Researcher: The target is a PEGA domain-containing protein from Rhodospirillales: MKTRTLSLLALLALAACTYPTTTVRTVDTRPQLAFANASPTAVLLVNGVSMGPVSSFDGKNRTLQLDRGTHKVEVQDGGRLVFSQSVYLGDDMTKTITLPN

The starting antibody Fv is: VH: EVQLLESGGGLVRPGGSLRLSCAASEFTFSDYAMVWVRQAPGKGLEWVSAITDDSEYGYYADSVKSRFTISRDNSKNTLYLQMNSLRAEDTAVYYCARSLPNFLYTFDLWGRGTLVTVSS VL: QSVLTQPPSVSAAPGQKVAVSCSGSSSNIGVGIVSWYQQLPGTAPKLLIYDNNKRASGIPDRFSGSKSGTSATLGITGLQTGDEADYYCGTYDRITVSGVFGGGTRLTVL

In silico complex, binder last:
């Protein structure tokens, strides 16, 4: 009897873990960043953090989702700094940066 | 003549902190990315940290991440390295170096170095 | 240890030639620009070769550099006793987004 009662209370506690905050997140409005003319060997850094190959963020297969605000966007290729700018991104925005040749 | 001159090295106990400075002269400091490279006694060169010309962000070797902070003051032509939570393996001569324009990992000007000793 | 592999030492007589090798991987030498540095005893490093094969200002043409695949080579001809030094290769590593060096090669001129 007590063992079964504890099991029912544990199941109720598990149901409570699905509480109301889960209903808030239906559409993500955070800005998206993409790149055109990317070299296959170029690496993307955002705010000093490497995001991997910049060519993977081509706007077709993937975009990079960022928080609203200004970001330092850098692209390095073979030890050269190919691109370096502060870029503002607003909500519901998709920005495509065309990298220089 | 163009020069880089490091200072701030010395003896410190494990867990201590030091701040290194590098004074630049005879070139336009704000046009160049800058780097710290270290060399442990009897060992080879190790890239430590770099900072862009506009001071926005620093880059770090994994061995020093979260413990070291690179910074610069372009109005004073000075590069800095704040070293916290120092360990015995951080013992080295620390060189300030200038990156060649458009070649971030090629260093065409070096200071004479400053010795940091981390010892009980 | 070092990310790039160099022989610990090389030697040759005055007037002869040597090659100093530097071995890396597809993430560094394979995609990165290689540079070479000379470090005379008790001094700071000095740039010899940049952009794989270009001599820095004031470096005599008996110093040369080349890169093939994931390896690079520093060549020194007409060896002089003043060439006794440690030699380092350096490049970029794409995965760590950092500079990397070889372990250094001690050149002795016998």
């Amino acid at each position: 009897m007590k063992t079964r009662t504890l099991s029912l209370l544990a199941l109720l506690a598990l149901a409570a873990c699905t509480y109301p905050t889960t209903t808030v997140r239906t559409v993500d409005t955070r800005p998206q960043l993409a790149f055109a003319n990317a070299s296959p060997t170029a690496v993307l850094l955002v705010n000093g953090v490497s995001m991997g190959p910049v060519s993977s963020f081509d706007g077709k297969n993937r975009t990079l989702q960022l928080d609203r605000g200004t970001h330092k966007v850098e692209v390095q290729d073979g030890g050269r700094l190919v691109f370096s700018q502060s870029v503002y991104l607003g909500d519901d925005m998709t920005k495509t940066i065309t990298l220089p040749n | 003549e163009v020069q880089l001159l490091e200072s701030g090295g010395g003896l410190v106990r494990p867990g201590g902190s030091l701040r290194l400075s590098c004074a630049a002269s005879e070139f336009t400091f704000s046009d160049y990315a800058m780097v710290w490279v270290r060399q442990a006694p009897g060992k080879g060169l190790e890239w430590v940290s770099a900072i862009t010309d506009d001071s926005e962000y620093g880059y770090y070797a994994d061995s020093v991440k979260s413990r070291f902070t690179i910074s610069r003051d372009n109005s004073k032509n000075t590069l800095y390295l704040q070293m916290n939570s120092l360990r015995a393996e951080d013992t080295a001569v620390y060189y300030c170096a200038r990156s060649l324009p458009n070649f971030l990992y090629t260093f065409d000007l070096w200071g004479r170095g400053t010795l940091v000793t981390v010892s009980s | 240890q070092s990310v790039l592999t160099q022989p610990p030492s090389v030697s040759a007589a005055p007037g002869q030639k040597v090659a100093v090798s530097c071995s890396g991987s597809s993430s560094n030498i394979g995609v990165g620009i290689v540079s070479w540095y000379q470090q005379l005893p008790g001094t700071a490093p000095k740039l010899l070769i940049y952009d794989n094969n270009k001599r820095a200002s004031g470096i005599p043409d008996r110093f040369s550099g080349s890169k093939s695949g994931t390896s690079a080579t520093l060549g020194i001809t007409g060896l002089q006793t003043g060439d006794e030094a440690d030699y380092y290769c350096g490049t970029y590593d794409r995965i760590t987004v950092s500079g990397v060096f070889g372990g250094g090669t001690r050149l002795t001129v016998l």

Modeller: Every structure and binding effect here is a computed prediction, not a measurement.

Researcher: Numbering each chain sequentially, with H: for heavy, L: for light and no prefix for the target, the first round is H:T52→Q/H:F103→Y. The threonine grazes E74, the phenylalanine G79 and R80. What happens?

Modeller: The modelled interface improves greatly, and both mutations stay. H:Q52 hydrogen-bonds to E74, probably through its longer reach, and H:Y103 lies against R80, although H:Y57 loses its bond to N47. Either mutation could be responsible.

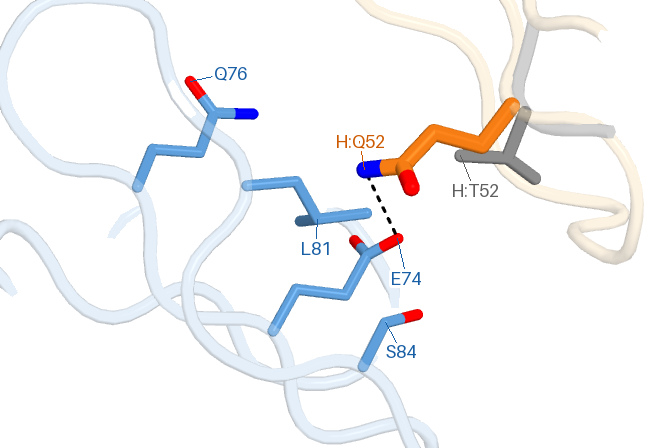
H:T52→Q near E74 and L81, with the old side chain gray, the new orange and target residues blue. Only one of the repeated predictions is pictured each time, with dashes for its possible hydrogen bonds; the description keeps to bonds found in a majority of the models.

Researcher: And H:P101→V/H:N102→D/L:I33→L? The proline has no lasting contact, the asparagine brushes G79 through L81, and the isoleucine shares a backbone hydrogen bond with G78.

Modeller: The modelled interface deteriorates, so these are dropped. Contacts hardly change, apart from L:L33 meeting R80, and don't explain the loss.

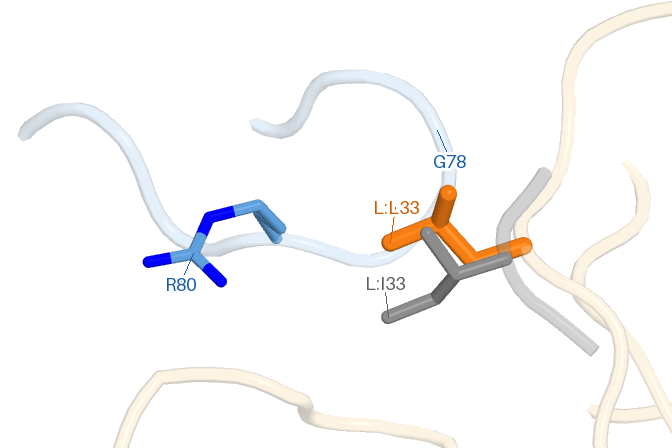
L:I33→L beside G78 and R80.

Researcher: H:L104 rests against Q76 and L81, its backbone bonded to G79's. What does H:L104→I do?

Modeller: The modelled interface holds level, and leucine stays. Isoleucine keeps those contacts, suggesting a similar hydrophobic shape suffices, though H:Q52 loses its E74 bond.

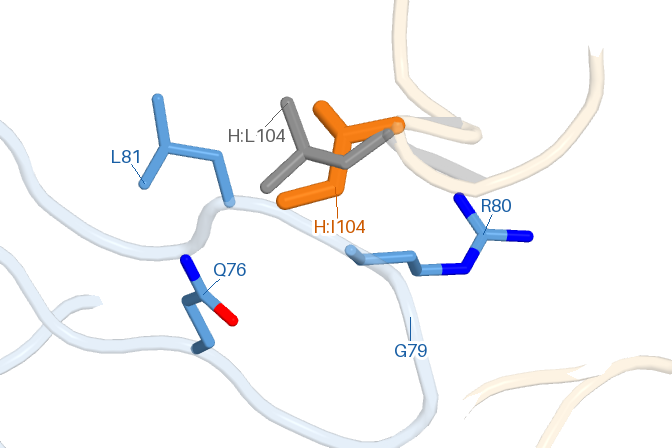
H:L104→I among Q76, G79 and L81.

Researcher: What about H:Y59→I/H:L104→N, replacing that leucine and a tyrosine that touches L45 and hydrogen-bonds to E74?

Modeller: The modelled interface deteriorates sharply, leaving no reliable pose. Losing the ring or putting a polar amide beside hydrophobic L81 could each be costly.

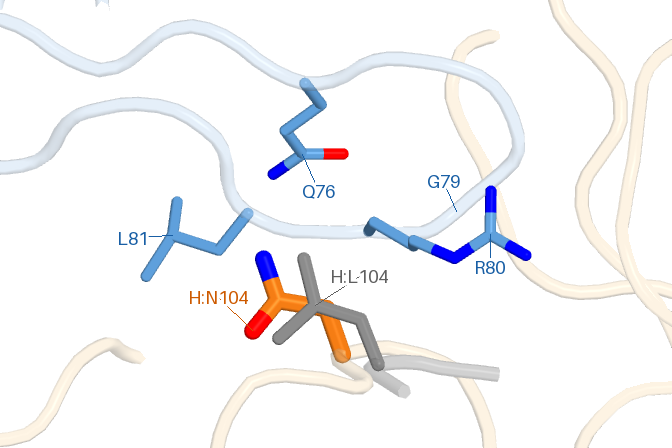
H:L104→N among Q76, G79 and L81.

Researcher: H:Y59→R/H:L104→V/L:I33→T changes the same two positions, plus G78's backbone partner. How does it fare?

Modeller: Against the running best, the modelled interface deteriorates. Both backbone bonds survive, but H:R59 lacks the E74 bond and only skims L45, while H:V104 loses the Q76 and L81 packing. Poorer side-chain fit is the likely cause.

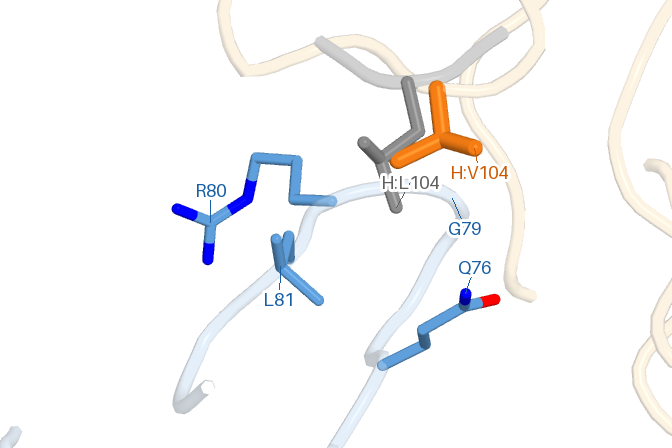
H:L104→V beside Q76, G79 and L81.

Researcher: And H:Y103→E/H:L104→V, where the tyrosine lies along R80 and the leucine spans Q76 and L81?

Modeller: The modelled interface deteriorates here too. Despite its opposite charge, H:E103 scarcely reaches R80. H:V104 keeps G79 and L81 but loses Q76, and H:Q52's E74 bond disappears. Reduced packing may matter at either position.

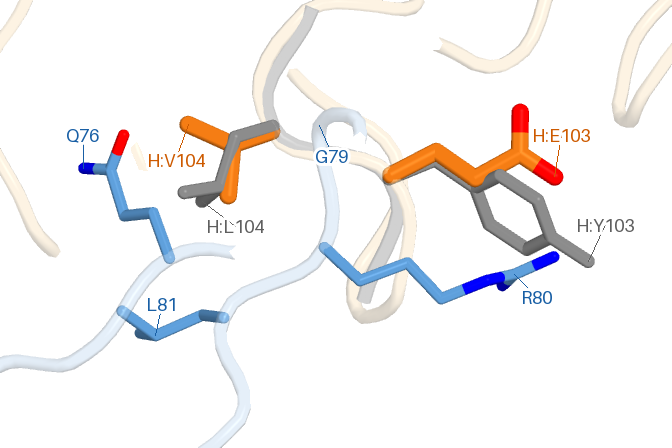
H:Y103→E/H:L104→V around Q76, R80 and L81.

Researcher: L:Y92 sits against G78 and G79. What comes of L:Y92→W?

Modeller: The modelled interface improves, giving a new running best. Tryptophan keeps both glycines, adds V43, Q76 and D77, and hydrogen-bonds to Q76. Glycines leave the backbone exposed, which probably suits a broad, flat ring.

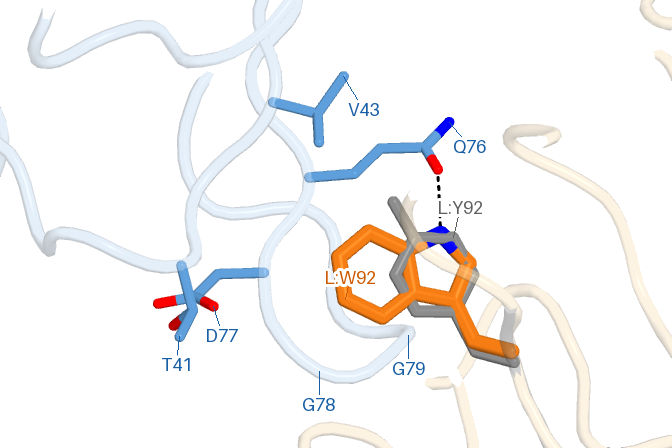
L:Y92→W with V43 and Q76 through G79.

Researcher: Does L:R94→S matter, given that the arginine leans on T41 and V43?

Modeller: The modelled interface is essentially unchanged, so arginine remains. Serine merely brushes V43, suggesting that packing is dispensable.

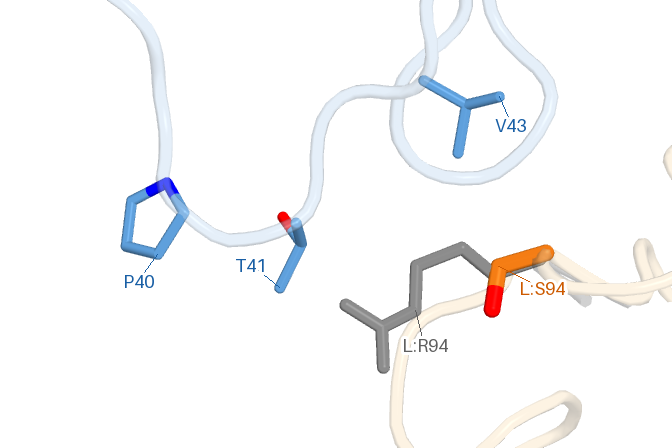
L:R94→S near T41 and V43.

Researcher: Next is H:Y105→L. The tyrosine hydrogen-bonds to Q76 and presses against Q76 and G79.

Modeller: The modelled interface deteriorates severely. Leucine only grazes G79, and L:W92 loses V43, D77 and G78. A new backbone bond between H:N102 and L81 doesn't compensate. The tyrosine seems both to grip Q76 and to support the tryptophan.

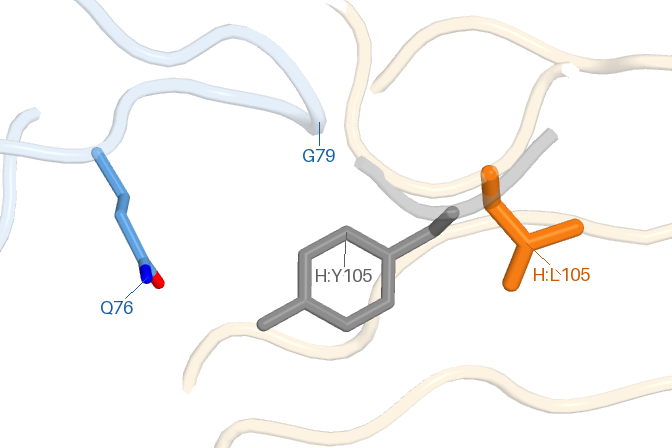
H:Y105→L beside Q76 and G79.

Researcher: What about L:I33→L alone? In the running best, isoleucine bonds to G78's backbone and touches R80.

Modeller: The modelled interface stays about level, and the mutation isn't kept. Both contacts persist, as expected for so similar a residue, and H:N102 gains a backbone bond to L81.

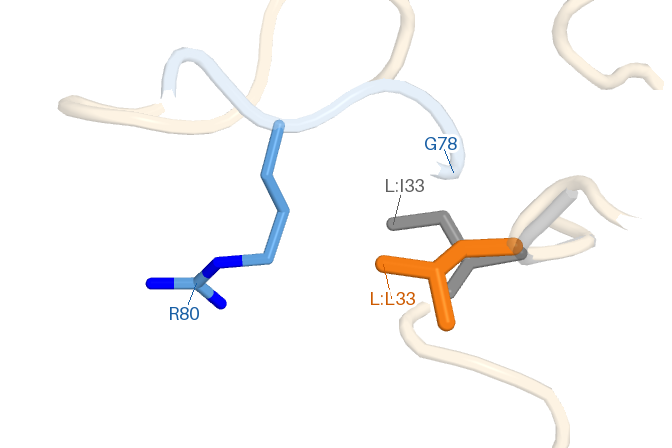
L:I33→L with G78 and R80.

Researcher: And H:Y103→L, replacing the ring against R80?

Modeller: There is little change in the modelled interface, so tyrosine stays. Leucine also lies against R80, and H:N102 again bonds to L81. Nonpolar bulk may matter more here than aromaticity.

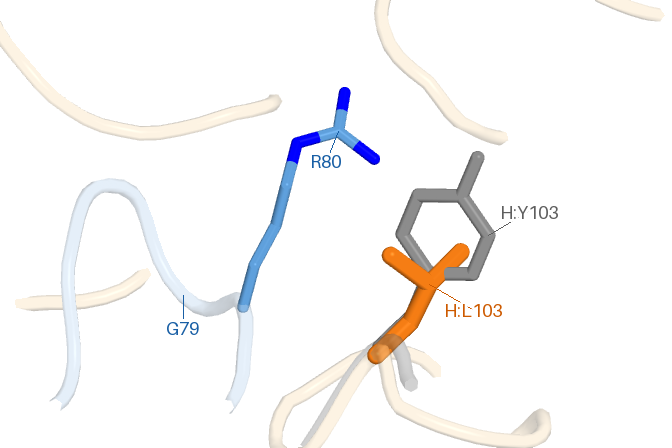
H:Y103→L near G79 and R80.

Researcher: H:N102→G/L:I33→L/L:W92→Y alters a faint contact with G79 through L81, the partner of G78 and R80, and the ring spanning V43 and Q76 through G79. The result?

Modeller: The modelled interface deteriorates markedly. L:Y92 retains only the glycines, H:G102 no longer brushes L81, and L:L33 keeps its contacts. Undoing the tryptophan probably contributes, and glycine may loosen the heavy-chain loop.

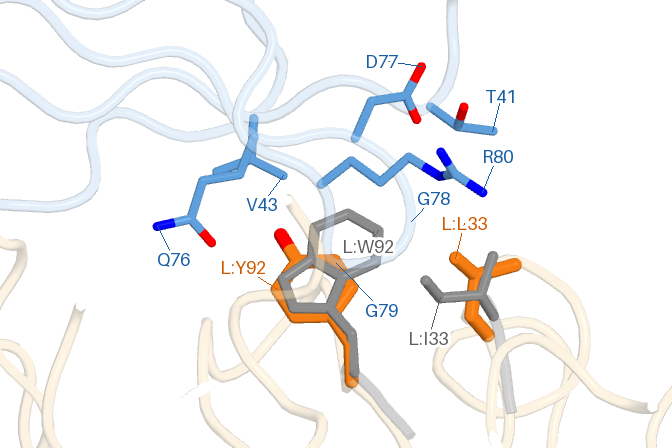
L:I33→L/L:W92→Y around V43 and Q76 through R80.

Researcher: What of H:L100→R/H:N102→D/L:I33→L? It changes the same asparagine and isoleucine, plus a leucine with no consistent target contact.

Modeller: The modelled interface deteriorates steeply. H:R100 finds no steady partner, H:D102 only skims R80, and L:L33 loses the G78 bond and R80 packing. The new charges may disturb the loop indirectly, though neither is tested alone.

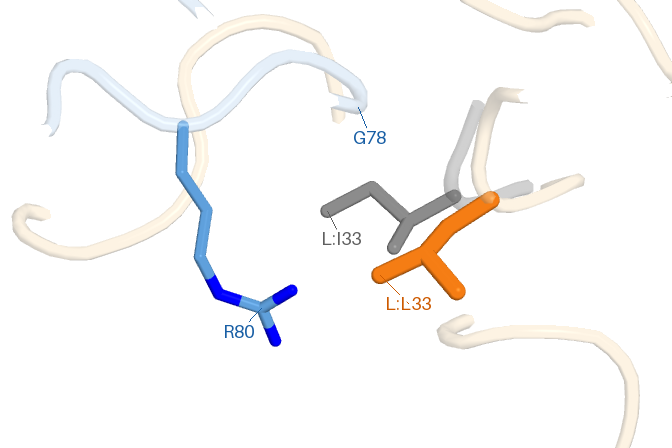
L:I33→L next to G78 and R80.

Researcher: And H:L104→F/H:Y105→H? Both old residues engage Q76 and G79, and the leucine also meets L81.

Modeller: The modelled interface deteriorates drastically, with no dependable pose to inspect. Phenylalanine may crowd the site, or histidine may fall short of Q76.

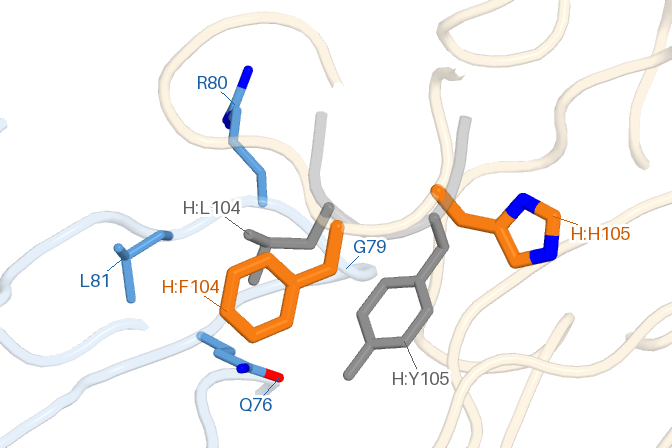
H:L104→F/H:Y105→H around Q76, G79 and L81.

Researcher: H:S55 lightly touches K72 and E74. What follows from H:S55→Y?

Modeller: The modelled interface is much the same, and serine remains. Tyrosine makes no stable contact, so it presumably points toward solvent.

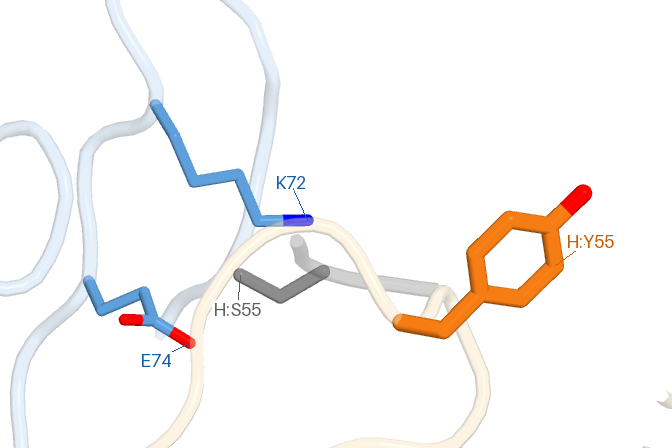
H:S55→Y near K72 and E74.

Researcher: How about H:Y59→W/L:I33→L/L:R94→S? The tyrosine contacts L45 and E74, the isoleucine G78 and R80, the arginine T41 and V43.

Modeller: This round improves the modelled interface, and all three join the running best. H:W59 keeps L45 without the E74 bond, L:L33 preserves its contacts, and L:S94 grazes V43. H:Q52 gains packing against E74, and L:V97 against S50. Both light-chain mutations are neutral alone, which points to the tryptophan, but a joint effect remains possible.

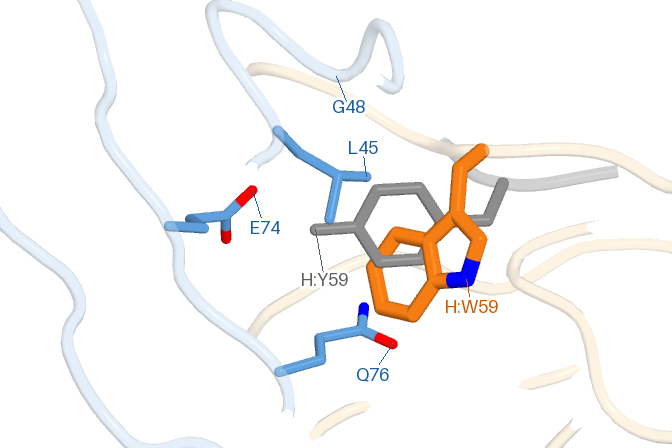
H:Y59→W beside L45, G48 and E74.

Researcher: And H:Y105→R/L:S94→A, replacing the tyrosine on Q76 and G79 and the serine brushing V43?

Modeller: The modelled interface deteriorates heavily, and no trustworthy pose emerges. Losing the tyrosine is the likelier cause, given the H:Y105→L round.

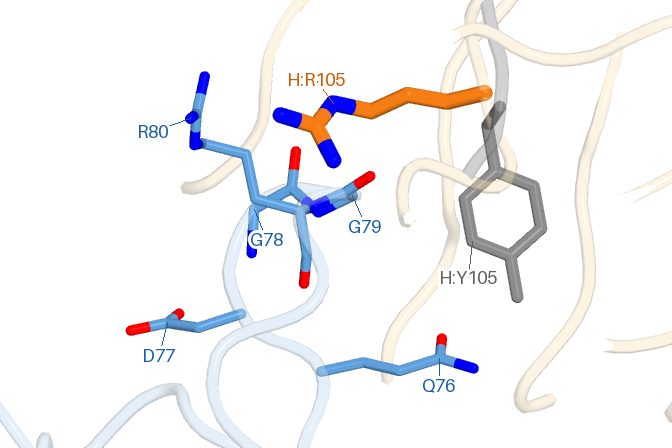
H:Y105→R, laid onto the earlier design's pose, near Q76 and G79.

Researcher: L:V31 nestles against T41. What does L:V31→F do?

Modeller: The modelled interface deteriorates greatly. The binder's placement becomes uncertain, so contacts offer no explanation, but the ring may be too large.

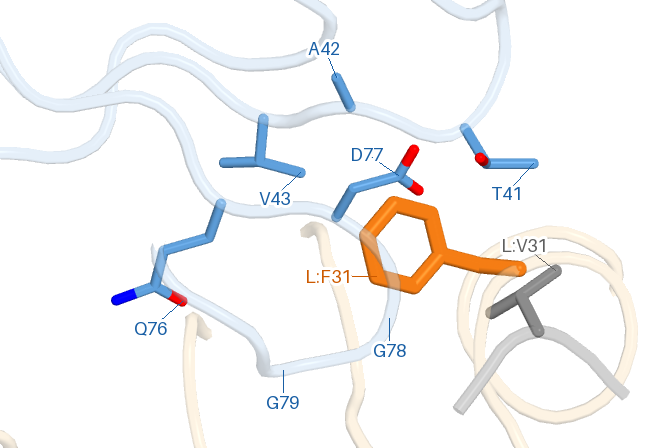
L:V31→F near T41, V43 and G78.

Researcher: Which design is best overall?

Modeller: The one carrying H:T52→Q/H:Y59→W/H:F103→Y/L:I33→L/L:Y92→W/L:R94→S. Its interface is confidently predicted and greatly improved over the start: VH: EVQLLESGGGLVRPGGSLRLSCAASEFTFSDYAMVWVRQAPGKGLEWVSAIQDDSEYGWYADSVKSRFTISRDNSKNTLYLQMNSLRAEDTAVYYCARSLPNYLYTFDLWGRGTLVTVSS VL: QSVLTQPPSVSAAPGQKVAVSCSGSSSNIGVGLVSWYQQLPGTAPKLLIYDNNKRASGIPDRFSGSKSGTSATLGITGLQTGDEADYYCGTWDSITVSGVFGGGTRLTVL

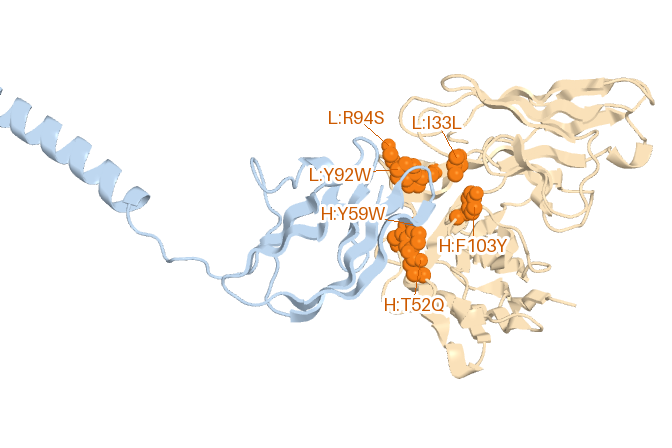
The final complex, with the target pale blue, the binder pale orange and changed side chains as orange spheres.

Researcher: So what does this target want from a binder?

Modeller: The predictions favor enclosing Q76 through L81. That means tyrosine at H:105 and tryptophan at L:92, both hydrogen-bonded to Q76, with backbone bonds from L:33 to G78, H:104 to G79 and H:102 to L81. Leucine or isoleucine suits H:104 and L:33, and tyrosine or leucine at H:103 covers R80.

Alongside, they favor a large aromatic at H:59 against L45 and glutamine at H:52 reaching E74, though both rest on combined mutations. H:D54 keeps a salt bridge with K72, while H:55 and L:94 appear tolerant.

They argue against replacing H:Y105 or putting a bulky ring at L:31. More tentatively, they disfavor smaller, polar or aromatic residues at H:104, glycine at H:102, and new charges at H:100, H:102 or H:103.